# Side-chain substitutions in a nanobody modelled against an SCP2 domain protein

The target is an SCP2 sterol-binding domain-containing protein from Pallidibacillus: MIDTARLKKTLVNHKFRALLFPNESTYLKIKTKDQLFTIRLSKECIEIIDNWEGTSDVVLSGDSTVLNEILYGHMKLQDAKELNSIIVEGSFRHQLMMEAILWFNQKLPLTSQ

The starting binder is a nanobody of 123 residues: QVQLQESGGGLVQAGSSLRLACAATGSISSIDIMGWYRQAPGKQRGMVAIINSDGDTVYADSVKGRFTISRDNAKNTVYLQMNSLKPEDTATYYCHAIQFPDEPPPGGAYSYWGQGTQVTVSS

Here is the predicted structure of the unmutated complex.
Amino acid sequence: MIDTARLKKTLVNHKFRALLFPNESTYLKIKTKDQLFTIRLSKECIEIIDNWEGTSDVVLSGDSTVLNEILYGHMKLQDAKELNSIIVEGSFRHQLMMEAILWFNQKLPLTSQ
Amino acid sequence: QVQLQESGGGLVQAGSSLRLACAATGSISSIDIMGWYRQAPGKQRGMVAIINSDGDTVYADSVKGRFTISRDNAKNTVYLQMNSLKPEDTATYYCHAIQFPDEPPPGGAYSYWGQGTQVTVSS
């Protein structure tokens, strides 16, 4: 299970929010076997939305254990995608922007390529 | 492929100023995020300052008020003005750049590091 209250708190307090979060709201949908919710992200607003019916900019689908690793910056989004551990939908640019936000979630930036 | 070249390091006395520059070459696309990190012997590499293409910045607490990051988007160049230097600022300073391209780049790389420039501050 993904703890959405804890996740929201972490994103609200994101060390790099002013630098990495978009000015316009970006919508990240999360799908597991037991959960479906959408995160609205911008510099000004972070919300968890249970019934978002609009367009999502990125959709992450998969096991909640893997998704927790990604959402808390313990695994890169692109690495999980390459291992077929999750399904990722969205433009490549949006995927990389979301990866940067999630990866730098209270961590130092990566040094590897 | 993007290549980063740092310059401006050196040996100075405490209280002095230095200005680092890092130029990015070989990129067709804009660089979305540029920054400076530093590593002293026996310590982990740490963020000093980062800046995005809109000019938004983040600084490490230890350098706030003394260091200023800036960039020239047309030249893909980032600068670090370091004032009131202290012996504790002694480190190798590394330039870092991140792109968010619309399509996967050849070779897959979208994060780049410079080779580093030494800054030594004597008391």

The site has two largely hydrophobic patches. Target F16, in a loop, and the helical A18 and L19 meet the binder's CDR2 and nearby framework, with target K43 alongside. Target F92, R93, L96, M97 and A100, all helical, meet CDR3, and R93 also forms a salt bridge with binder D32 in CDR1.

All structures and effects described here are predicted, and none rests on measurement. Residues are numbered sequentially along each chain, not by an antibody scheme. Each mutant is made from, and compared with, the baseline, meaning the best design so far.

## I33->V

The I33->V mutant is predicted to bind the target less well than the baseline. Binder I33, in CDR1, only grazes target L19 and L20, and with valine the complex cannot be modelled reliably. Valine is a carbon shorter, so even this marginal reach may matter.

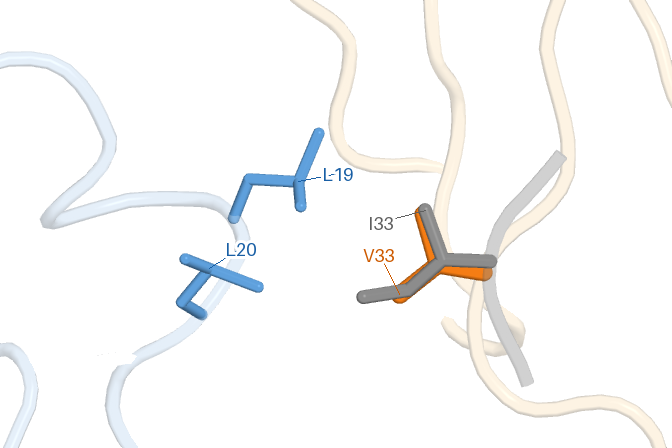
I33->V beside target L19 and L20, with the old side chain in gray, the new in orange and target residues in blue. Dashes in these pictures mark polar contacts in a single prediction; the text follows the consensus of the predictions, so the two can differ.

## S111->G

For S111->G, predicted binding is weaker than the baseline's. Binder S111, in CDR3, has no lasting contact with the target, and the mutant's position is uncertain. The contacts offer no explanation, although glycine may loosen the end of the loop.

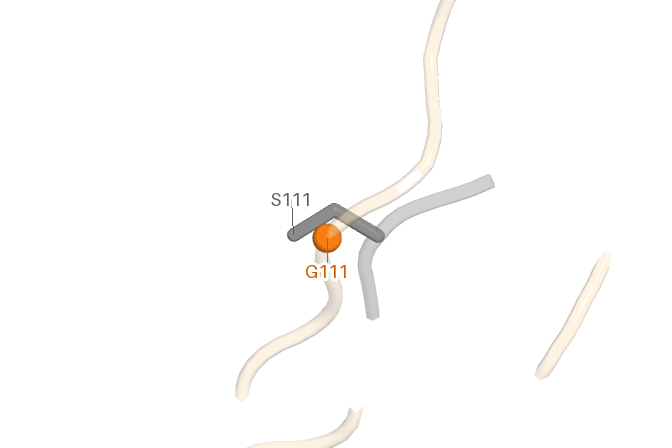
S111->G, with no target residue near enough to be drawn.

## Y110->P

When Y110->P is modelled, the complex is greatly destabilized. Binder Y110, in CDR3, rests against target L96, whereas the mutant finds no dependable binding mode. Proline removes the aromatic ring and restricts the backbone, and either change could be responsible.

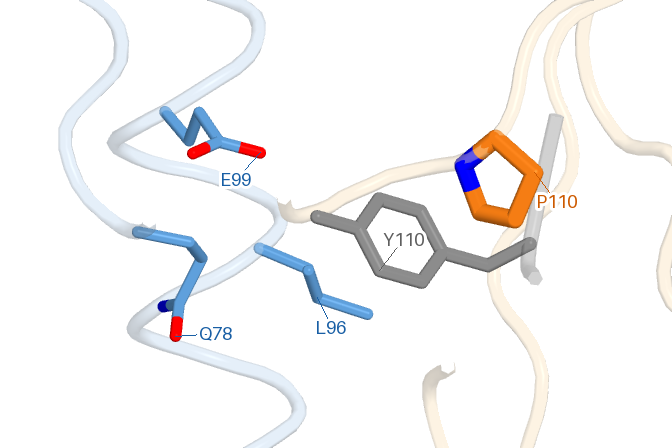
Y110->P with target Q78, L96 and E99.

## D56->E

The D56->E mutant is expected to be a far worse binder than the baseline. Binder D56, in CDR2, lies against target A18 and forms a salt bridge with target K43. Glutamate keeps the charge, yet the mutant cannot be placed with confidence, which suggests that side-chain length matters here.

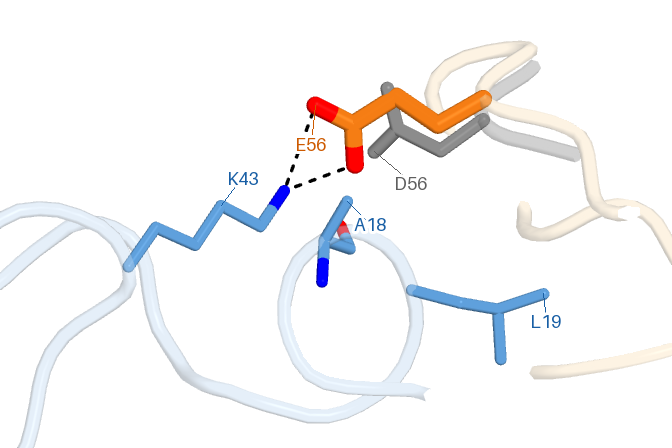
D56->E with target A18, L19 and K43.

## Q99->Y

Computed binding for Q99->Y falls below that of the baseline. Binder Q99, in CDR3, merely brushes target L96, and tyrosine leaves the docking unresolved. So faint a contact explains little, but the ring may be hard to accommodate within the loop.

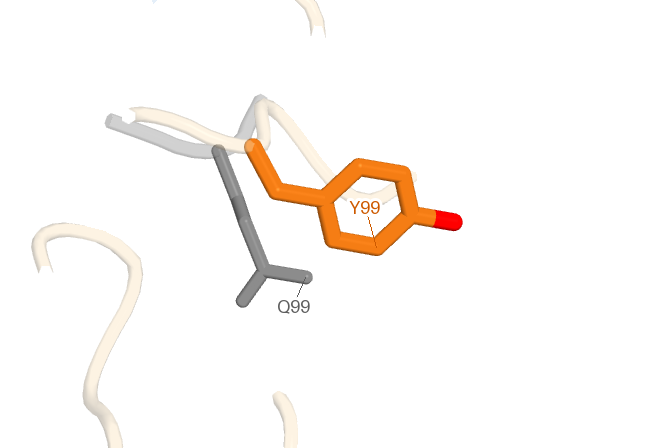
Q99->Y, with no target residue within drawing range.

## D102->E

Modelling D102->E stabilizes the complex. Binder D102, in CDR3, scarcely reaches target F92 and R93, while glutamate packs against R93. The extra methylene probably supplies the reach, and an acid suits the surroundings of an arginine, although no salt bridge is seen. E102 enters the baseline.

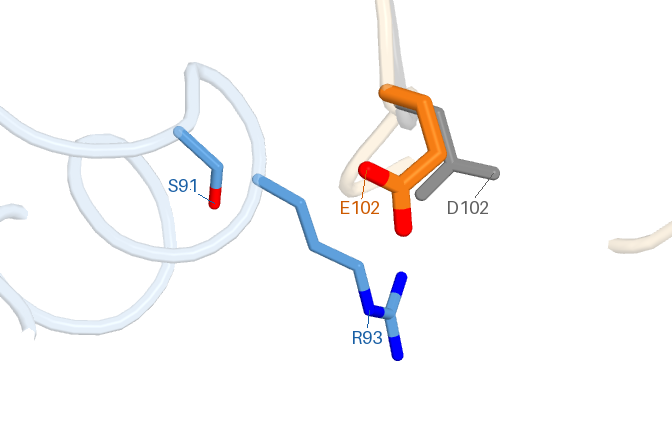
D102->E with target S91 and R93.

## D56->F

The D56->F mutant is a poorer predicted binder than the baseline. Phenylalanine trades the salt bridge to target K43 for packing against A18 and K43, apparently without making up the loss. Together with the glutamate result, this suggests that the position favors a side chain that is both short and acidic.

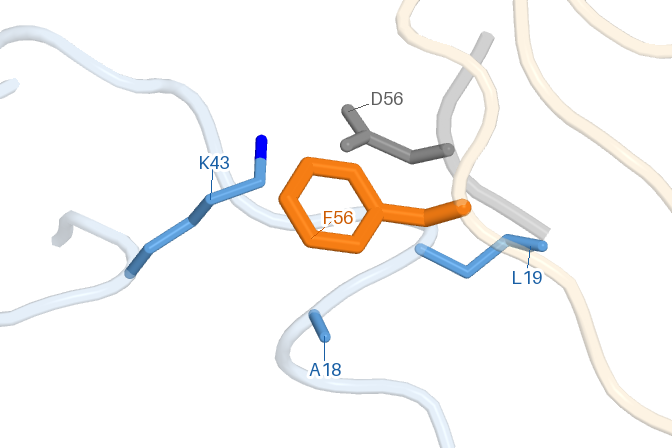
D56->F with target A18, L19 and K43.

## P101->Y

With P101->Y, binding is predicted to be much weaker than the baseline's. Binder P101, in CDR3, sits against target F92 and L96, and in the current baseline its backbone hydrogen-bonds to that of target R93. The mutant has no reliable placement. Tyrosine may be too bulky, or the loop may need proline's rigidity.

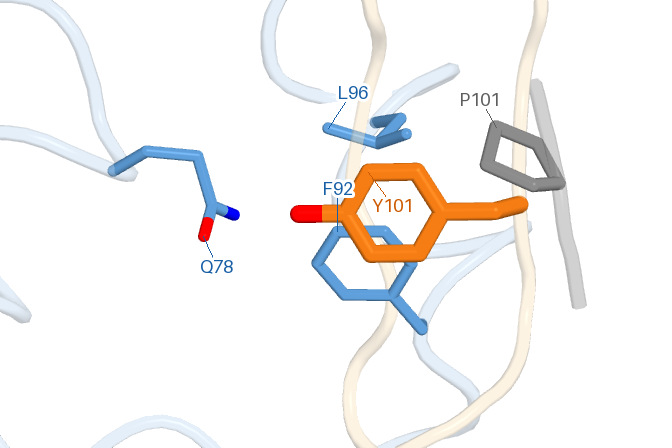
P101->Y laid onto the baseline pose, with target Q78, F92 and L96.

## P101->G

In the model, P101->G strongly destabilizes the complex. Glycine has no side chain to offer target F92 and L96, and again no clear binding mode emerges. Since large and small replacements both fare badly, proline probably contributes a fixed backbone shape as well as a compact nonpolar surface.

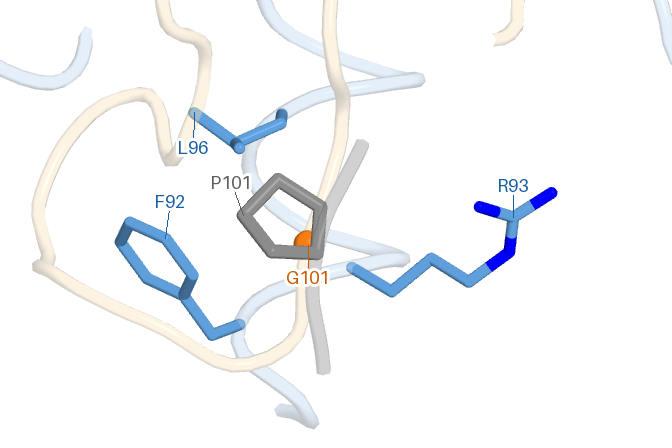
P101->G laid onto the baseline pose, with target F92, R93 and L96.

## S111->R

The S111->R mutant is predicted to be a better binder than the baseline. Where serine makes no persistent contact, arginine forms a salt bridge with target E99. A long, positively charged side chain appears to suit this acidic spot beside the hydrophobic patch. R111 is carried forward with E102.

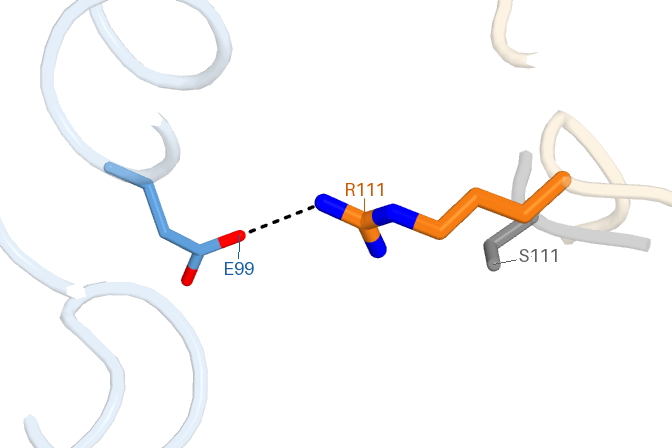
S111->R with target E99.

## N52->F

Expected binding for N52->F is far below the baseline's. Binder N52, in CDR2, hydrogen-bonds to the backbone of target L19, and the mutant cannot be docked convincingly. Phenylalanine cannot make that bond and may also crowd the site.

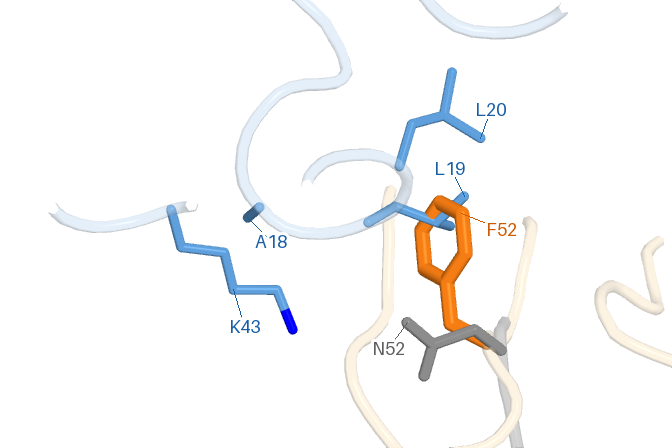
N52->F laid onto the baseline pose, with target A18, L19, L20 and K43.

## I50->L

When I50->L is modelled, the complex becomes more stable. Binder I50, in CDR2, contacts target F16 and L19, whereas leucine keeps only L19. The contacts therefore do not explain the gain, though moving the side-chain branch outward may ease the fit. L50 joins E102 and R111 in the baseline.

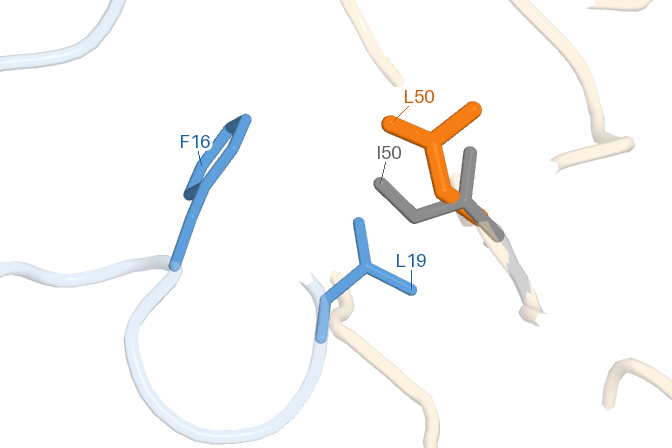
I50->L with target F16 and L19.

## F100->L

The F100->L mutant is computed to bind far less well than the baseline. Binder F100, in CDR3, spreads across target R93, L96, M97 and A100. Leucine retains the backbone hydrogen bond to R93 and packs against R93 and L96, but loses M97 and A100.

Elsewhere, binder P105 gains contact with target F92, while binder I33 leaves target L19 and binder P101 loses its backbone bond to R93. The broad aromatic ring seems both to cover the helix and to steady neighboring contacts.

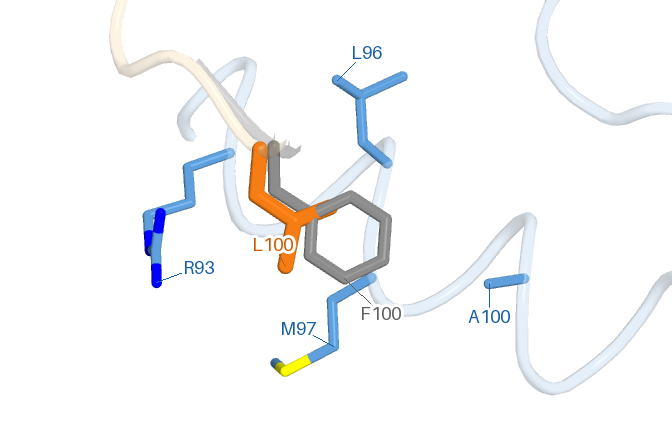
F100->L with target R93, L96, M97 and A100.

## I33->N

For I33->N, the predicted interaction is much weaker than the baseline's. Binder I33 now packs against target L19, and with asparagine the arrangement of the chains is uncertain. A polar amide is probably a poor partner for this leucine surface.

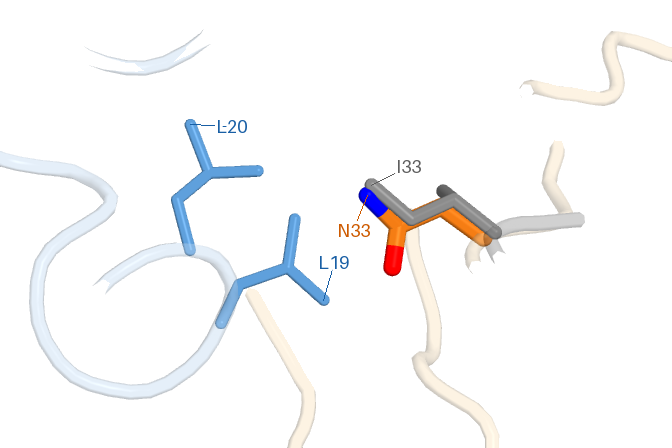
I33->N with target L19 and L20.

## P104->N

Modelling P104->N destabilizes the complex severely. Asparagine, like the CDR3 proline it replaces, contacts target F92, but the binder shifts. Its framework Y37 meets target L108, while P101 loses the backbone bond to target R93 and Y110 loses its baseline packing against target F92 and L96. This proline probably matters chiefly by shaping the loop.

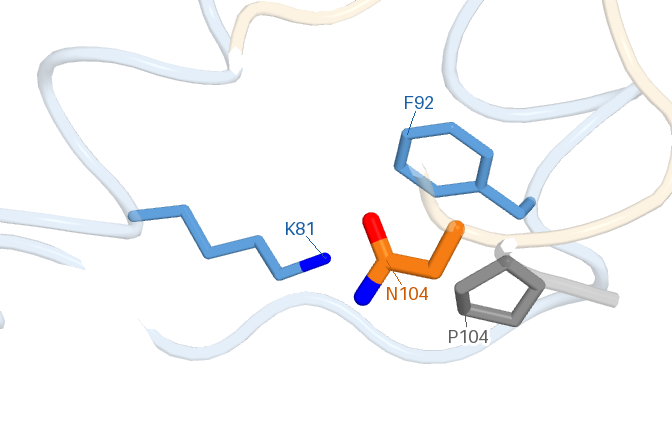
P104->N with target K81 and F92.

## R111->K

The R111->K mutant is predicted to bind about as well as the baseline. Both side chains lie near the like charge of target K76, but lysine lacks the salt bridge to target E99. Binder D54 gains a hydrogen bond to target N23, while binder I33 and Y110 lose contact with target L19 and F92, respectively.

The bridge itself thus seems dispensable, either because a positive charge near E99 suffices or because the other changes compensate. The baseline keeps R111.

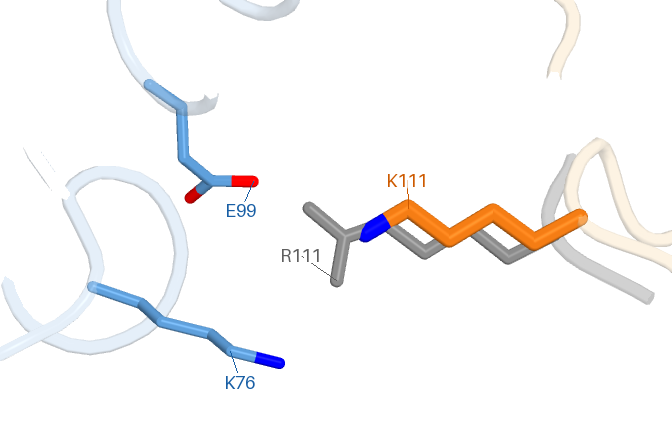
R111->K with target K76 and E99.

## I33->V in the current baseline

In this background, predicted binding for I33->V is weaker than the baseline's. Isoleucine packs against target L19, whereas valine only skims L19 and L20. With the asparagine result, this points to a need for both nonpolar character and sufficient length.

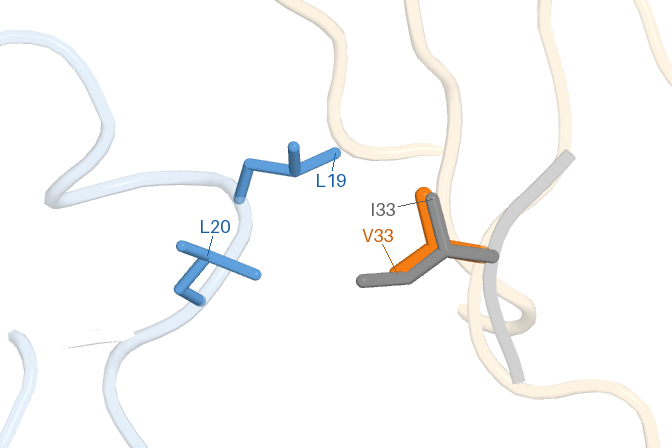
I33->V with target L19 and L20.

## The resulting design

The best design combines I50->L + D102->E + S111->R. Its interface is modelled with confidence, and it is predicted to bind far better than the starting nanobody.

Its sequence is: QVQLQESGGGLVQAGSSLRLACAATGSISSIDIMGWYRQAPGKQRGMVALINSDGDTVYADSVKGRFTISRDNAKNTVYLQMNSLKPEDTATYYCHAIQFPEEPPPGGAYRYWGQGTQVTVSS

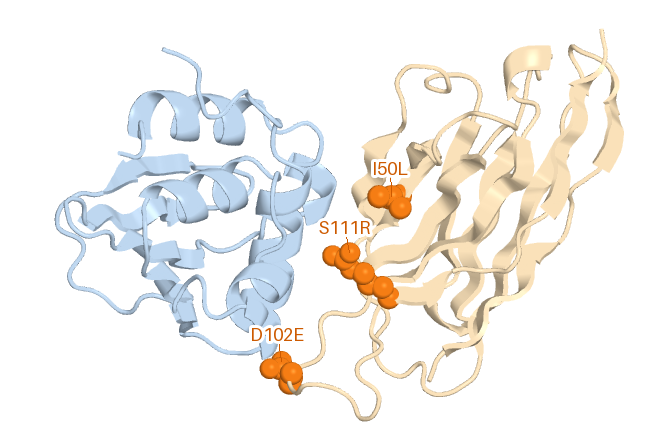
The whole final complex, with the target in pale blue, the binder in pale orange and side chains that differ from the start as orange spheres.

## What the target favors

On the patch from target F92 to A100, the predictions favor a well-shaped, hydrophobic CDR3: a broad aromatic at binder position 100, prolines at 101 and 104, and tyrosine at 110. Around target F16 and L19, they favor isoleucine at binder 33, leucine at 50 and a small hydrogen-bonding residue, asparagine, at 52. Binder M47 and V58 add packing there, although neither is varied.

Among charged residues, the predictions favor aspartate at binder 56 for target K43, glutamate at 102 against target R93, and arginine or lysine at 111 near target E99. The salt bridge from binder D32 to R93 persists but is untested.

The predictions argue against replacing the prolines at binder 101 and 104, shrinking 33 or 100, making 33 polar, or lengthening the acid at 56. They also disfavor aromatic rings at 52, 56 and 99, proline at 110 and glycine at 111.